# Reshaping a minibinder against glutathione peroxidase

The target is glutathione peroxidase from an Actinomycetes bacterium, possibly just one domain of it: MSIPNVELTMLNGSKANFADFAGKAILVVNVASRCGLTPQYEALEALQKKYGARGFTVLGVPSGQFMQELKANDDIAEYCSTTWGVTFPMTEKTPVNGRGRHALYKELVKTKDSMGLAGPIMWNFEKFLVLPNGKIHRFRPQTQPDAPEIVALIEANLAS

We start from this 63-residue minibinder: MRKLLEEIFESQGMLDDEEMFEFLEDLIRIFRELAKNPDDDDLIDEYAKEMEKILKEWKRKKQ

Backbone model:
Amino acid sequence: MSIPNVELTMLNGSKANFADFAGKAILVVNVASRCGLTPQYEALEALQKKYGARGFTVLGVPSGQFMQELKANDDIAEYCSTTWGVTFPMTEKTPVNGRGRHALYKELVKTKDSMGLAGPIMWNFEKFLVLPNGKIHRFRPQTQPDAPEIVALIEANLAS
Amino acid sequence: MRKLLEEIFESQGMLDDEEMFEFLEDLIRIFRELAKNPDDDDLIDEYAKEMEKILKEWKRKKQ
Repeated sequence: MSIPNVELTMLNGSKANFADFAGKAILVVNVASRCGLTPQYEALEALQKKYGARGFTVLGVPSGQFMQELKANDDIAEYCSTTWGVTFPMTEKTPVNGRGRHALYKELVKTKDSMGLAGPIMWNFEKFLVLPNGKIHRFRPQTQPDAPEIVALIEANLAS
Repeated sequence: MRKLLEEIFESQGMLDDEEMFEFLEDLIRIFRELAKNPDDDDLIDEYAKEMEKILKEWKRKKQ
């Protein structure tokens, strides 16, 4: 499976492409500032700090579709930076389900989780680990970003 | 799906039946709104229907 060649708009307004991350292990996570799972930001940033220079990155994707995100991108950026110290890349506020969903998520939701279930994003903090060989692993919102299985996959796919 | 929804609910520190019902009712409402403008292969309507079945079962077991 190849890395999707899809346009991204980053939280600061700059343009990028998901394919710009080719060659890295990429942990894609849809997020929201008012969610009970926001403590996961701490673990996400810890992963970024530990592995970010070694061919890994988190990609945070804010979404308002579960009614728990802030209205403005500037407010989202301020919240993540001041409360959780986030330094990993984040996109603009983005739809992840339904007709308006971003093209990245149209591809990601085809991935089955460990129980064989694919389909729409079910809540905030759902995770997709996109590996350099194109394989994608899907983890559900309750799985911590630093769960042993996730860390093992990251470490197995770092630049040596 | 039922186990997934239960785990998501529990991971947020919610403890009682009323919070559980509200969580699933809100999620169903969100999916029903999305299903009004469907896309090919989005599976939103199918998931909304399954969640409605699960909510009915959760409420029945409380009785």

The site is mostly loops. The target's Phe66, Pro120, Met122 and Trp123 offer a nonpolar surface to the binder's three helices, with Arg99 and Gln142 as polar partners. Every structure and outcome here comes from a computer prediction, and nobody has measured binding. Each step mutates the incumbent, our best design so far.

## Step 1: Leucine 4 to aspartate

Changing leucine 4 to aspartate gives a design far inferior by the score. In helix 1, Leu4 rests against the target's Met122 and Arg140; with aspartate, the model cannot place the binder reliably. A short, charged side chain probably suits the methionine poorly.

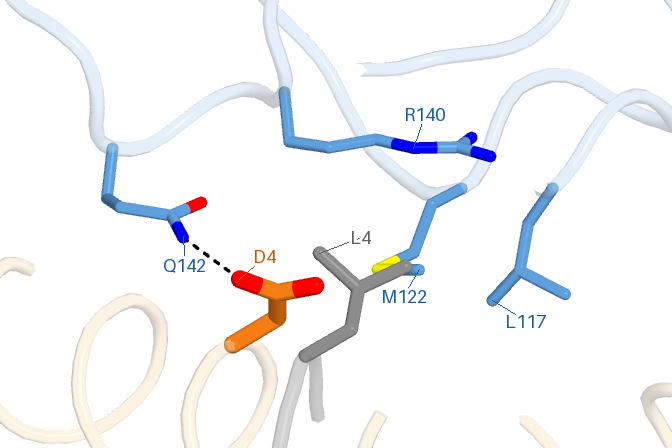
Leucine 4 to aspartate near the target's Met122 and Arg140, with the old side chain gray, the new orange and target residues blue. Throughout, dashed lines are the polar contacts of just the one model drawn; only those that persist from model to model count as bonds in the text.

## Step 2: Leucine 4 to glutamine

Leucine 4 to glutamine is superior by the score and becomes the incumbent. Gln4 trades leucine's packing for a hydrogen bond to the target's Asp113, which a longer, neutral amide can plausibly supply where aspartate cannot. The binder's Leu5 and Ile8 now meet the target's Met122, while binder Phe31 leaves it.

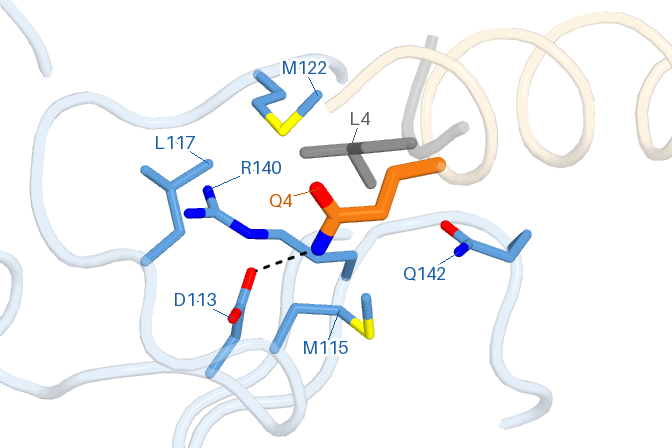
Leucine 4 to glutamine, with the target's Asp113, Met115 and Met122.

## Step 3: Aspartate 42 to alanine, isoleucine 44 to leucine

Together, aspartate 42 to alanine and isoleucine 44 to leucine score far below the incumbent. Loop residue Asp42 only grazes the target, while Ile44, in helix 3, sits against the target's Asn97 and Pro120. No dependable complex emerges, and we cannot separate the two effects.

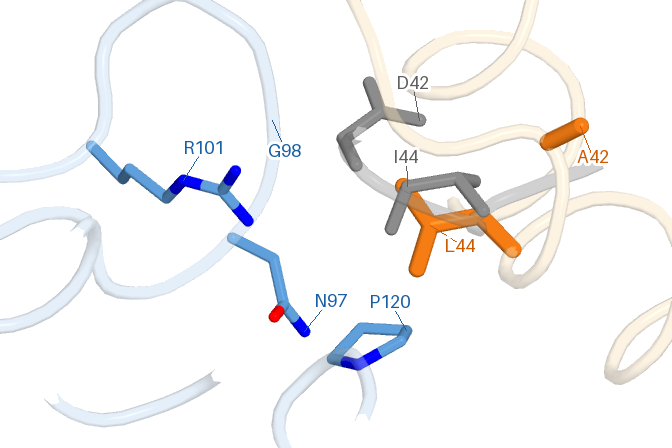
Both mutations, at positions 42 and 44, near the target's Asn97, Arg101 and Pro120.

## Step 4: Glutamate 7 to aspartate, proline 38 to serine

Pairing glutamate 7 to aspartate with proline 38 to serine proves far inferior. In the incumbent, Glu7 in helix 1 hydrogen-bonds to the target's Gln142, and Pro38's backbone to the target's Arg99. The variant's placement is uncertain; shortening one side chain and loosening a loop might both contribute.

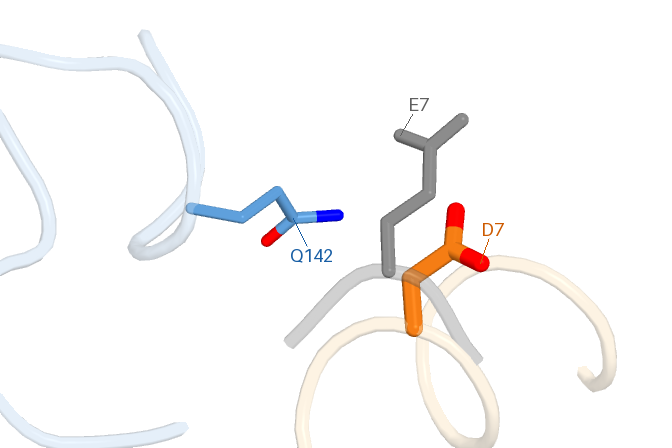
Glutamate 7 to aspartate beside the target's Gln142.

## Step 5: Glutamate 7 to aspartate

Alone, glutamate 7 to aspartate is inferior by the score. Asp7 keeps the hydrogen bond and packing with the target's Gln142, but binder Gln4 loses the target's Asp113, and binder Leu5 loses the target's Met122. Perhaps helix 1 shifts to accommodate the shorter reach.

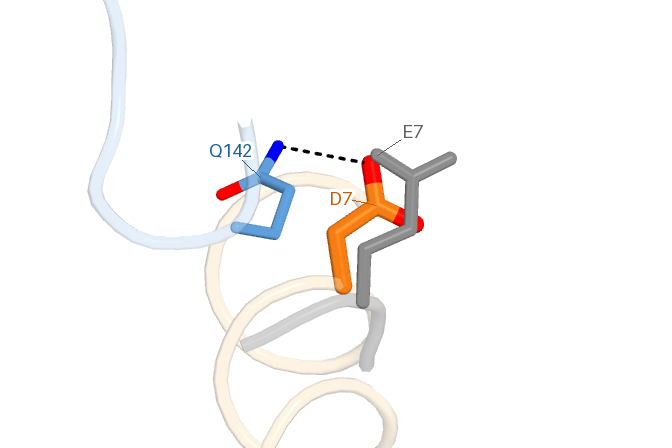
Glutamate 7 to aspartate, with the target's Gln142.

## Step 6: Glutamate 7 to aspartate, serine 11 to alanine

The score falls steeply when glutamate 7 to aspartate joins serine 11 to alanine. Both positions face the target's Gln142, one helical turn apart, and the binder now finds no reliable position. Since Asp7 alone costs less, losing the serine hydroxyl seems to compound the damage.

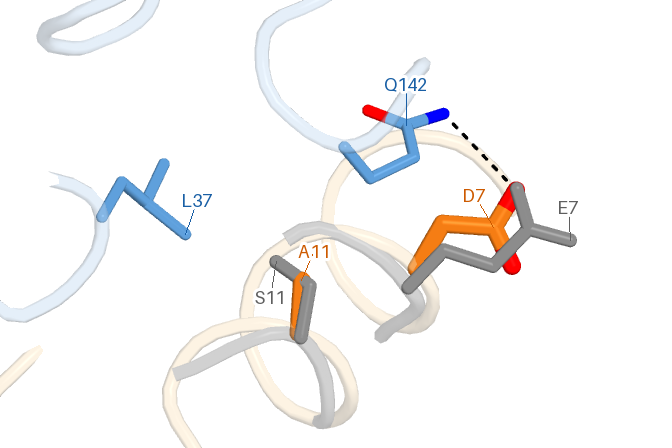
The mutations at positions 7 and 11, near the target's Leu37 and Gln142.

## Step 7: Isoleucine 44 to leucine

By itself, isoleucine 44 to leucine is far inferior. Leu44 still touches the target's Asn97 and Pro120, so local contacts don't explain the drop. Helix 1, however, loses contacts with the target's Asp113 and Met122, suggesting that the branching of this side chain helps seat the whole binder.

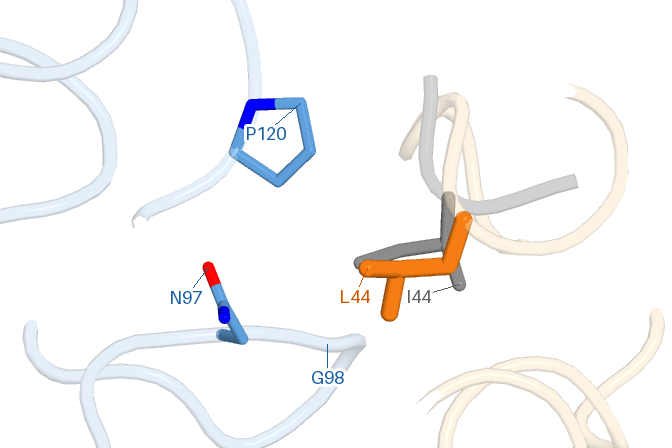
Isoleucine 44 to leucine beside the target's Asn97, Gly98 and Pro120.

## Step 8: Glutamate 7 to phenylalanine, aspartate 42 to glutamate

With glutamate 7 to phenylalanine and aspartate 42 to glutamate, the design is again far inferior. The predicted arrangement is too uncertain to interpret. Phenylalanine cannot make glutamate's hydrogen bond to the target's Gln142, though either mutation could be responsible.

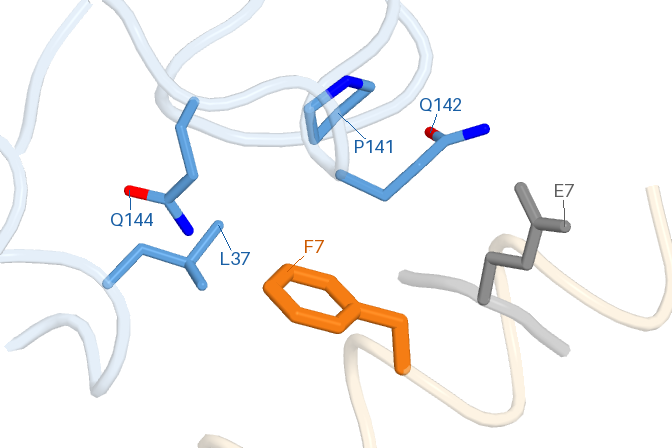
Glutamate 7 to phenylalanine near the target's Pro141, Gln142 and Gln144.

## Step 9: Serine 11 to alanine, tyrosine 47 to glutamine

Serine 11 to alanine plus tyrosine 47 to glutamine is inferior by the score. Ala11 still touches the target's Gln142. In helix 3, Tyr47 lies across the target's Leu117, Gly119, Pro120 and Met122, hydrogen-bonding to Arg140 and the Ala118 backbone; Gln47 retains only Pro120. That loss is the likelier cause, though it isn't isolated.

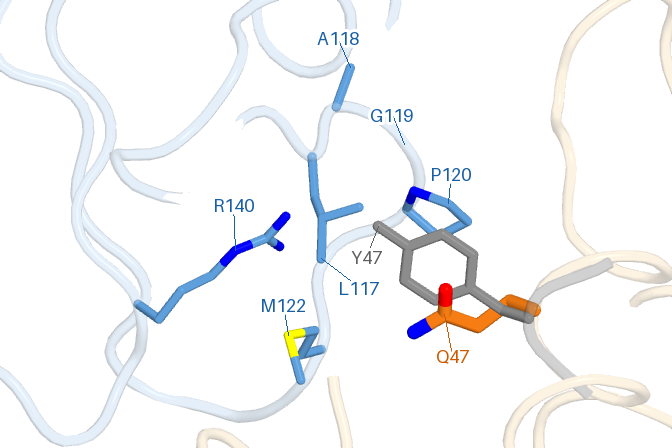
Tyrosine 47 to glutamine, with the target's Ala118, Pro120, Met122 and Arg140.

## Step 10: Glutamine 12 to glutamate, isoleucine 44 to leucine

A far inferior score follows glutamine 12 to glutamate with isoleucine 44 to leucine. Glu12, in helix 1, keeps a hydrogen bond to the target's Trp123 but stops packing against Gly36, Leu37 and that tryptophan. Leu44 keeps its neighbors, yet is already very costly alone, so the new charge's role remains unclear.

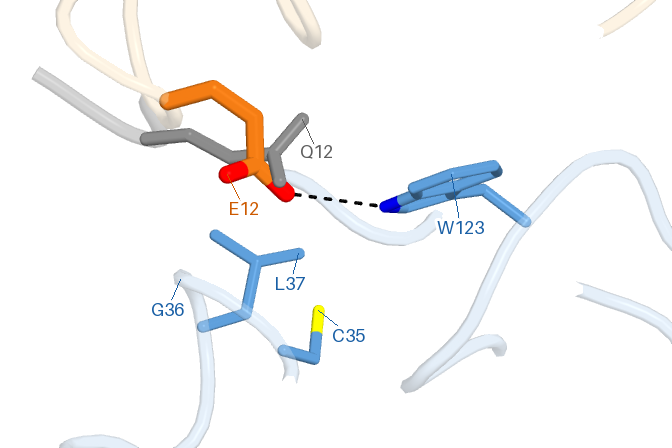
Glutamine 12 to glutamate near the target's Gly36, Leu37 and Trp123.

## Step 11: Phenylalanine 9 to alanine, tryptophan 58 to methionine

Phenylalanine 9 to alanine with tryptophan 58 to methionine is superior by the score, giving a new incumbent that also retains Gln4. These positions, in helices 1 and 3, make no persistent target contact before or after. The interface offers no explanation; the binder's own packing may change.

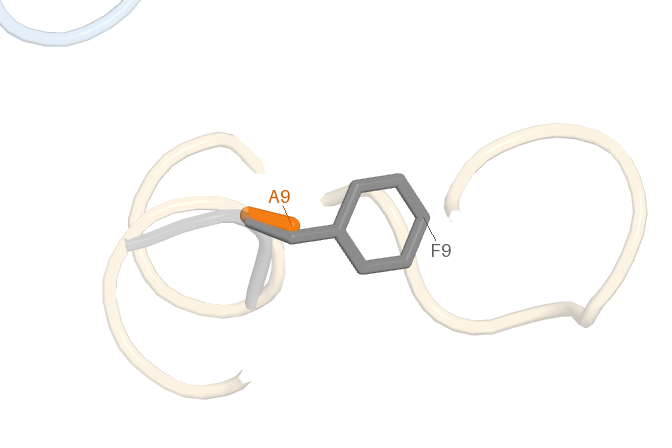
Phenylalanine 9 to alanine, with no target residue close enough to draw.

## Step 12: Isoleucine 8 to serine, phenylalanine 31 to tryptophan

Combining isoleucine 8 to serine and phenylalanine 31 to tryptophan is far inferior. Ile8 nestles among the target's Met122, Trp123, Pro141 and Gln142, while Phe31, in helix 2, meets Pro120. No trustworthy complex is predicted: serine may leave a cavity, tryptophan may crowd, or both.

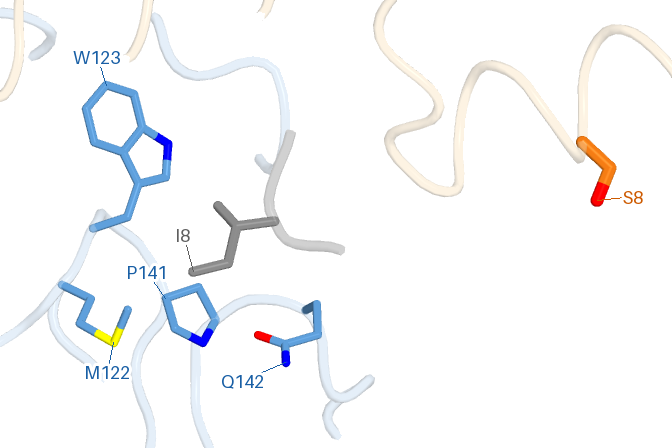
Isoleucine 8 to serine, laid onto the earlier design's pose, with the target's Met122, Trp123, Pro141 and Gln142.

## Step 13: Aspartate 42 to glutamate, leucine 43 to glutamate

By the score, aspartate 42 to glutamate with leucine 43 to glutamate is inferior. Position 42 loses its faint contacts, and position 43 moves from the target's Gly119 to Pro120, neither offering a countercharge. Binder Asn37 also releases the target's Arg99, hinting at a disturbed loop.

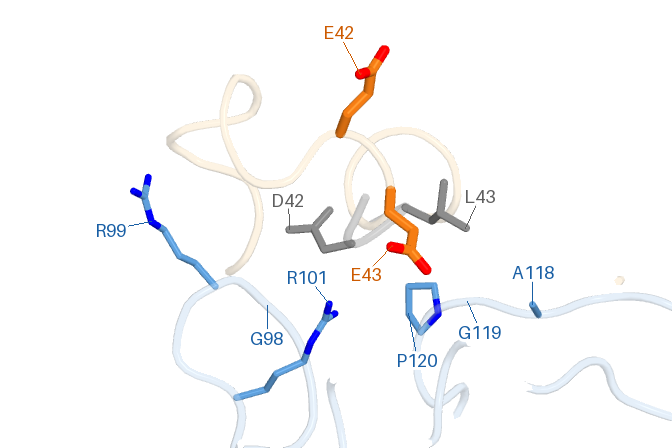
The mutations to glutamate at positions 42 and 43, near the target's Arg101, Gly119 and Pro120.

## Step 14: Tyrosine 47 to isoleucine

Tyrosine 47 to isoleucine leaves the design far inferior. Ile47 still packs against the target's Pro120 and Met122, but loses Gly119 and the hydrogen bonds to Ala118 and Arg140. Nonpolar bulk alone seems insufficient; tyrosine supplies both a flat ring and a hydroxyl.

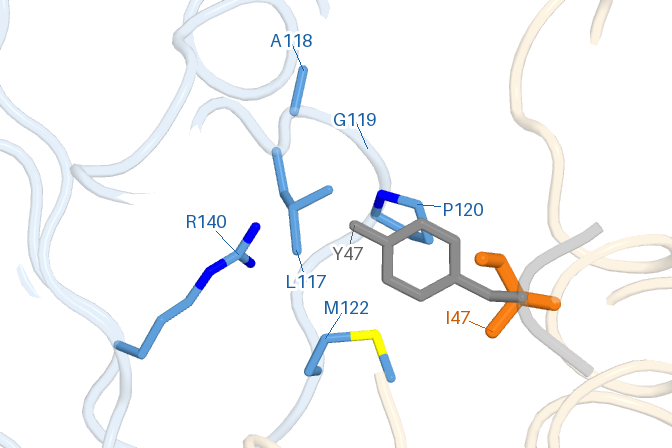
Isoleucine replacing tyrosine 47 near the target's Ala118, Pro120, Met122 and Arg140.

## Step 15: Methionine 1 to alanine, asparagine 37 to lysine

Methionine 1 to alanine alongside asparagine 37 to lysine comes out inferior. Ala1 merely brushes the target's Leu117, against which methionine packs. Lys37 stays beside the target's Arg99 but loses asparagine's hydrogen bond and brings like charges together. Either could matter.

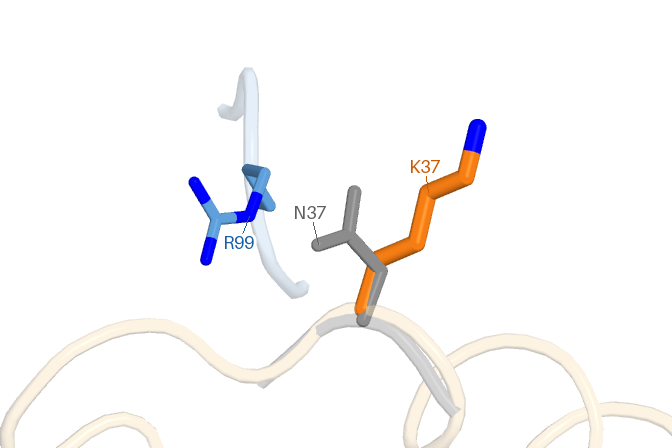
Asparagine 37 to lysine beside the target's Arg99.

## Step 16: Leucine 5 to alanine

Trimming leucine 5 to alanine is far inferior by the score. Leu5, in helix 1, covers the target's Met122, which alanine hardly reaches. Binder Gln4 picks up contact with that methionine, but apparently cannot replace the nonpolar packing.

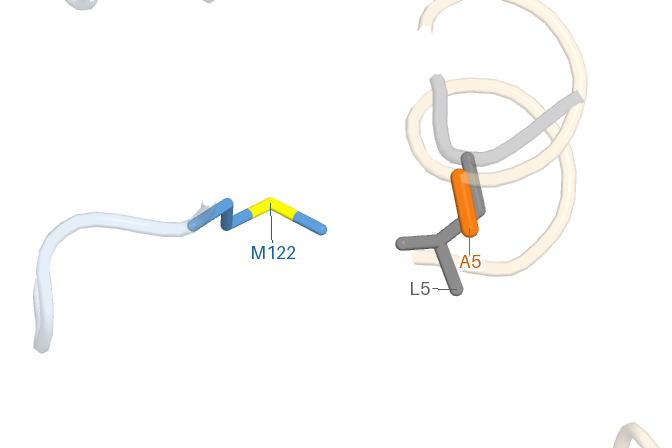
Leucine 5 to alanine beside the target's Met122.

## Step 17: Serine 11 to glutamate, isoleucine 44 to tyrosine

Serine 11 to glutamate with isoleucine 44 to tyrosine scores far below the incumbent. Glu11 adds a hydrogen bond to the target's Gln144, and Tyr44 one to the target's Gly98 backbone. Yet binder Met1, Ile8 and Ile30 lose the target's Leu117, Met122 and Met67, respectively. The larger side chains may displace the binder.

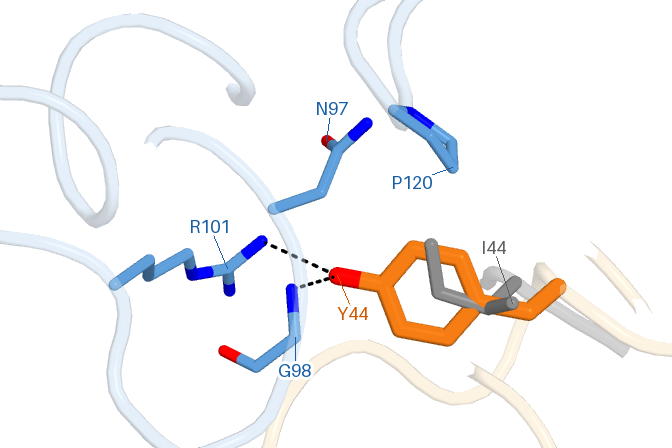
Isoleucine 44 to tyrosine near the target's Asn97, Gly98 and Pro120.

## What this target wants from a binder

The best design overall comes from step 11. It carries Gln4, Ala9 and Met58, is superior to the start by the score, and has a confidently predicted interface: MRKQLEEIAESQGMLDDEEMFEFLEDLIRIFRELAKNPDDDDLIDEYAKEMEKILKEMKRKKQ

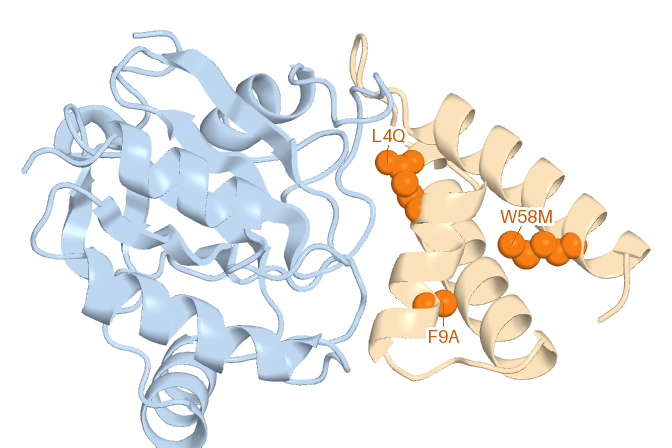
The final complex, with the target pale blue, the binder pale orange and side chains that differ from the start as orange spheres.

The predictions favor nonpolar packing at the center: binder Leu5 and Ile8 on the target's Met122, and binder Ile44 on the target's Pro120. At binder position 47, they favor tyrosine's combination of ring and hydroxyl. The binder's Phe23, Leu27 and Ile30 cover the target's Trp123, Phe66 and Met67, although no step tests them.

Around that center, the predictions favor polar side chains of suitable reach: binder Gln4 for the target's Asp113, and binder Glu7 for the target's Gln142. The best design also keeps its Gln12 against the target's Trp123, and its Asn37, Pro38 and Asp39 against the target's Arg99 and Arg101, though their individual contributions are unresolved.

The computed results argue against aspartate at binder positions 4 and 7, alanine at 5, leucine at 44 and isoleucine at 47. Even conservative swaps can be costly here, and extra hydrogen bonds need not compensate for lost packing.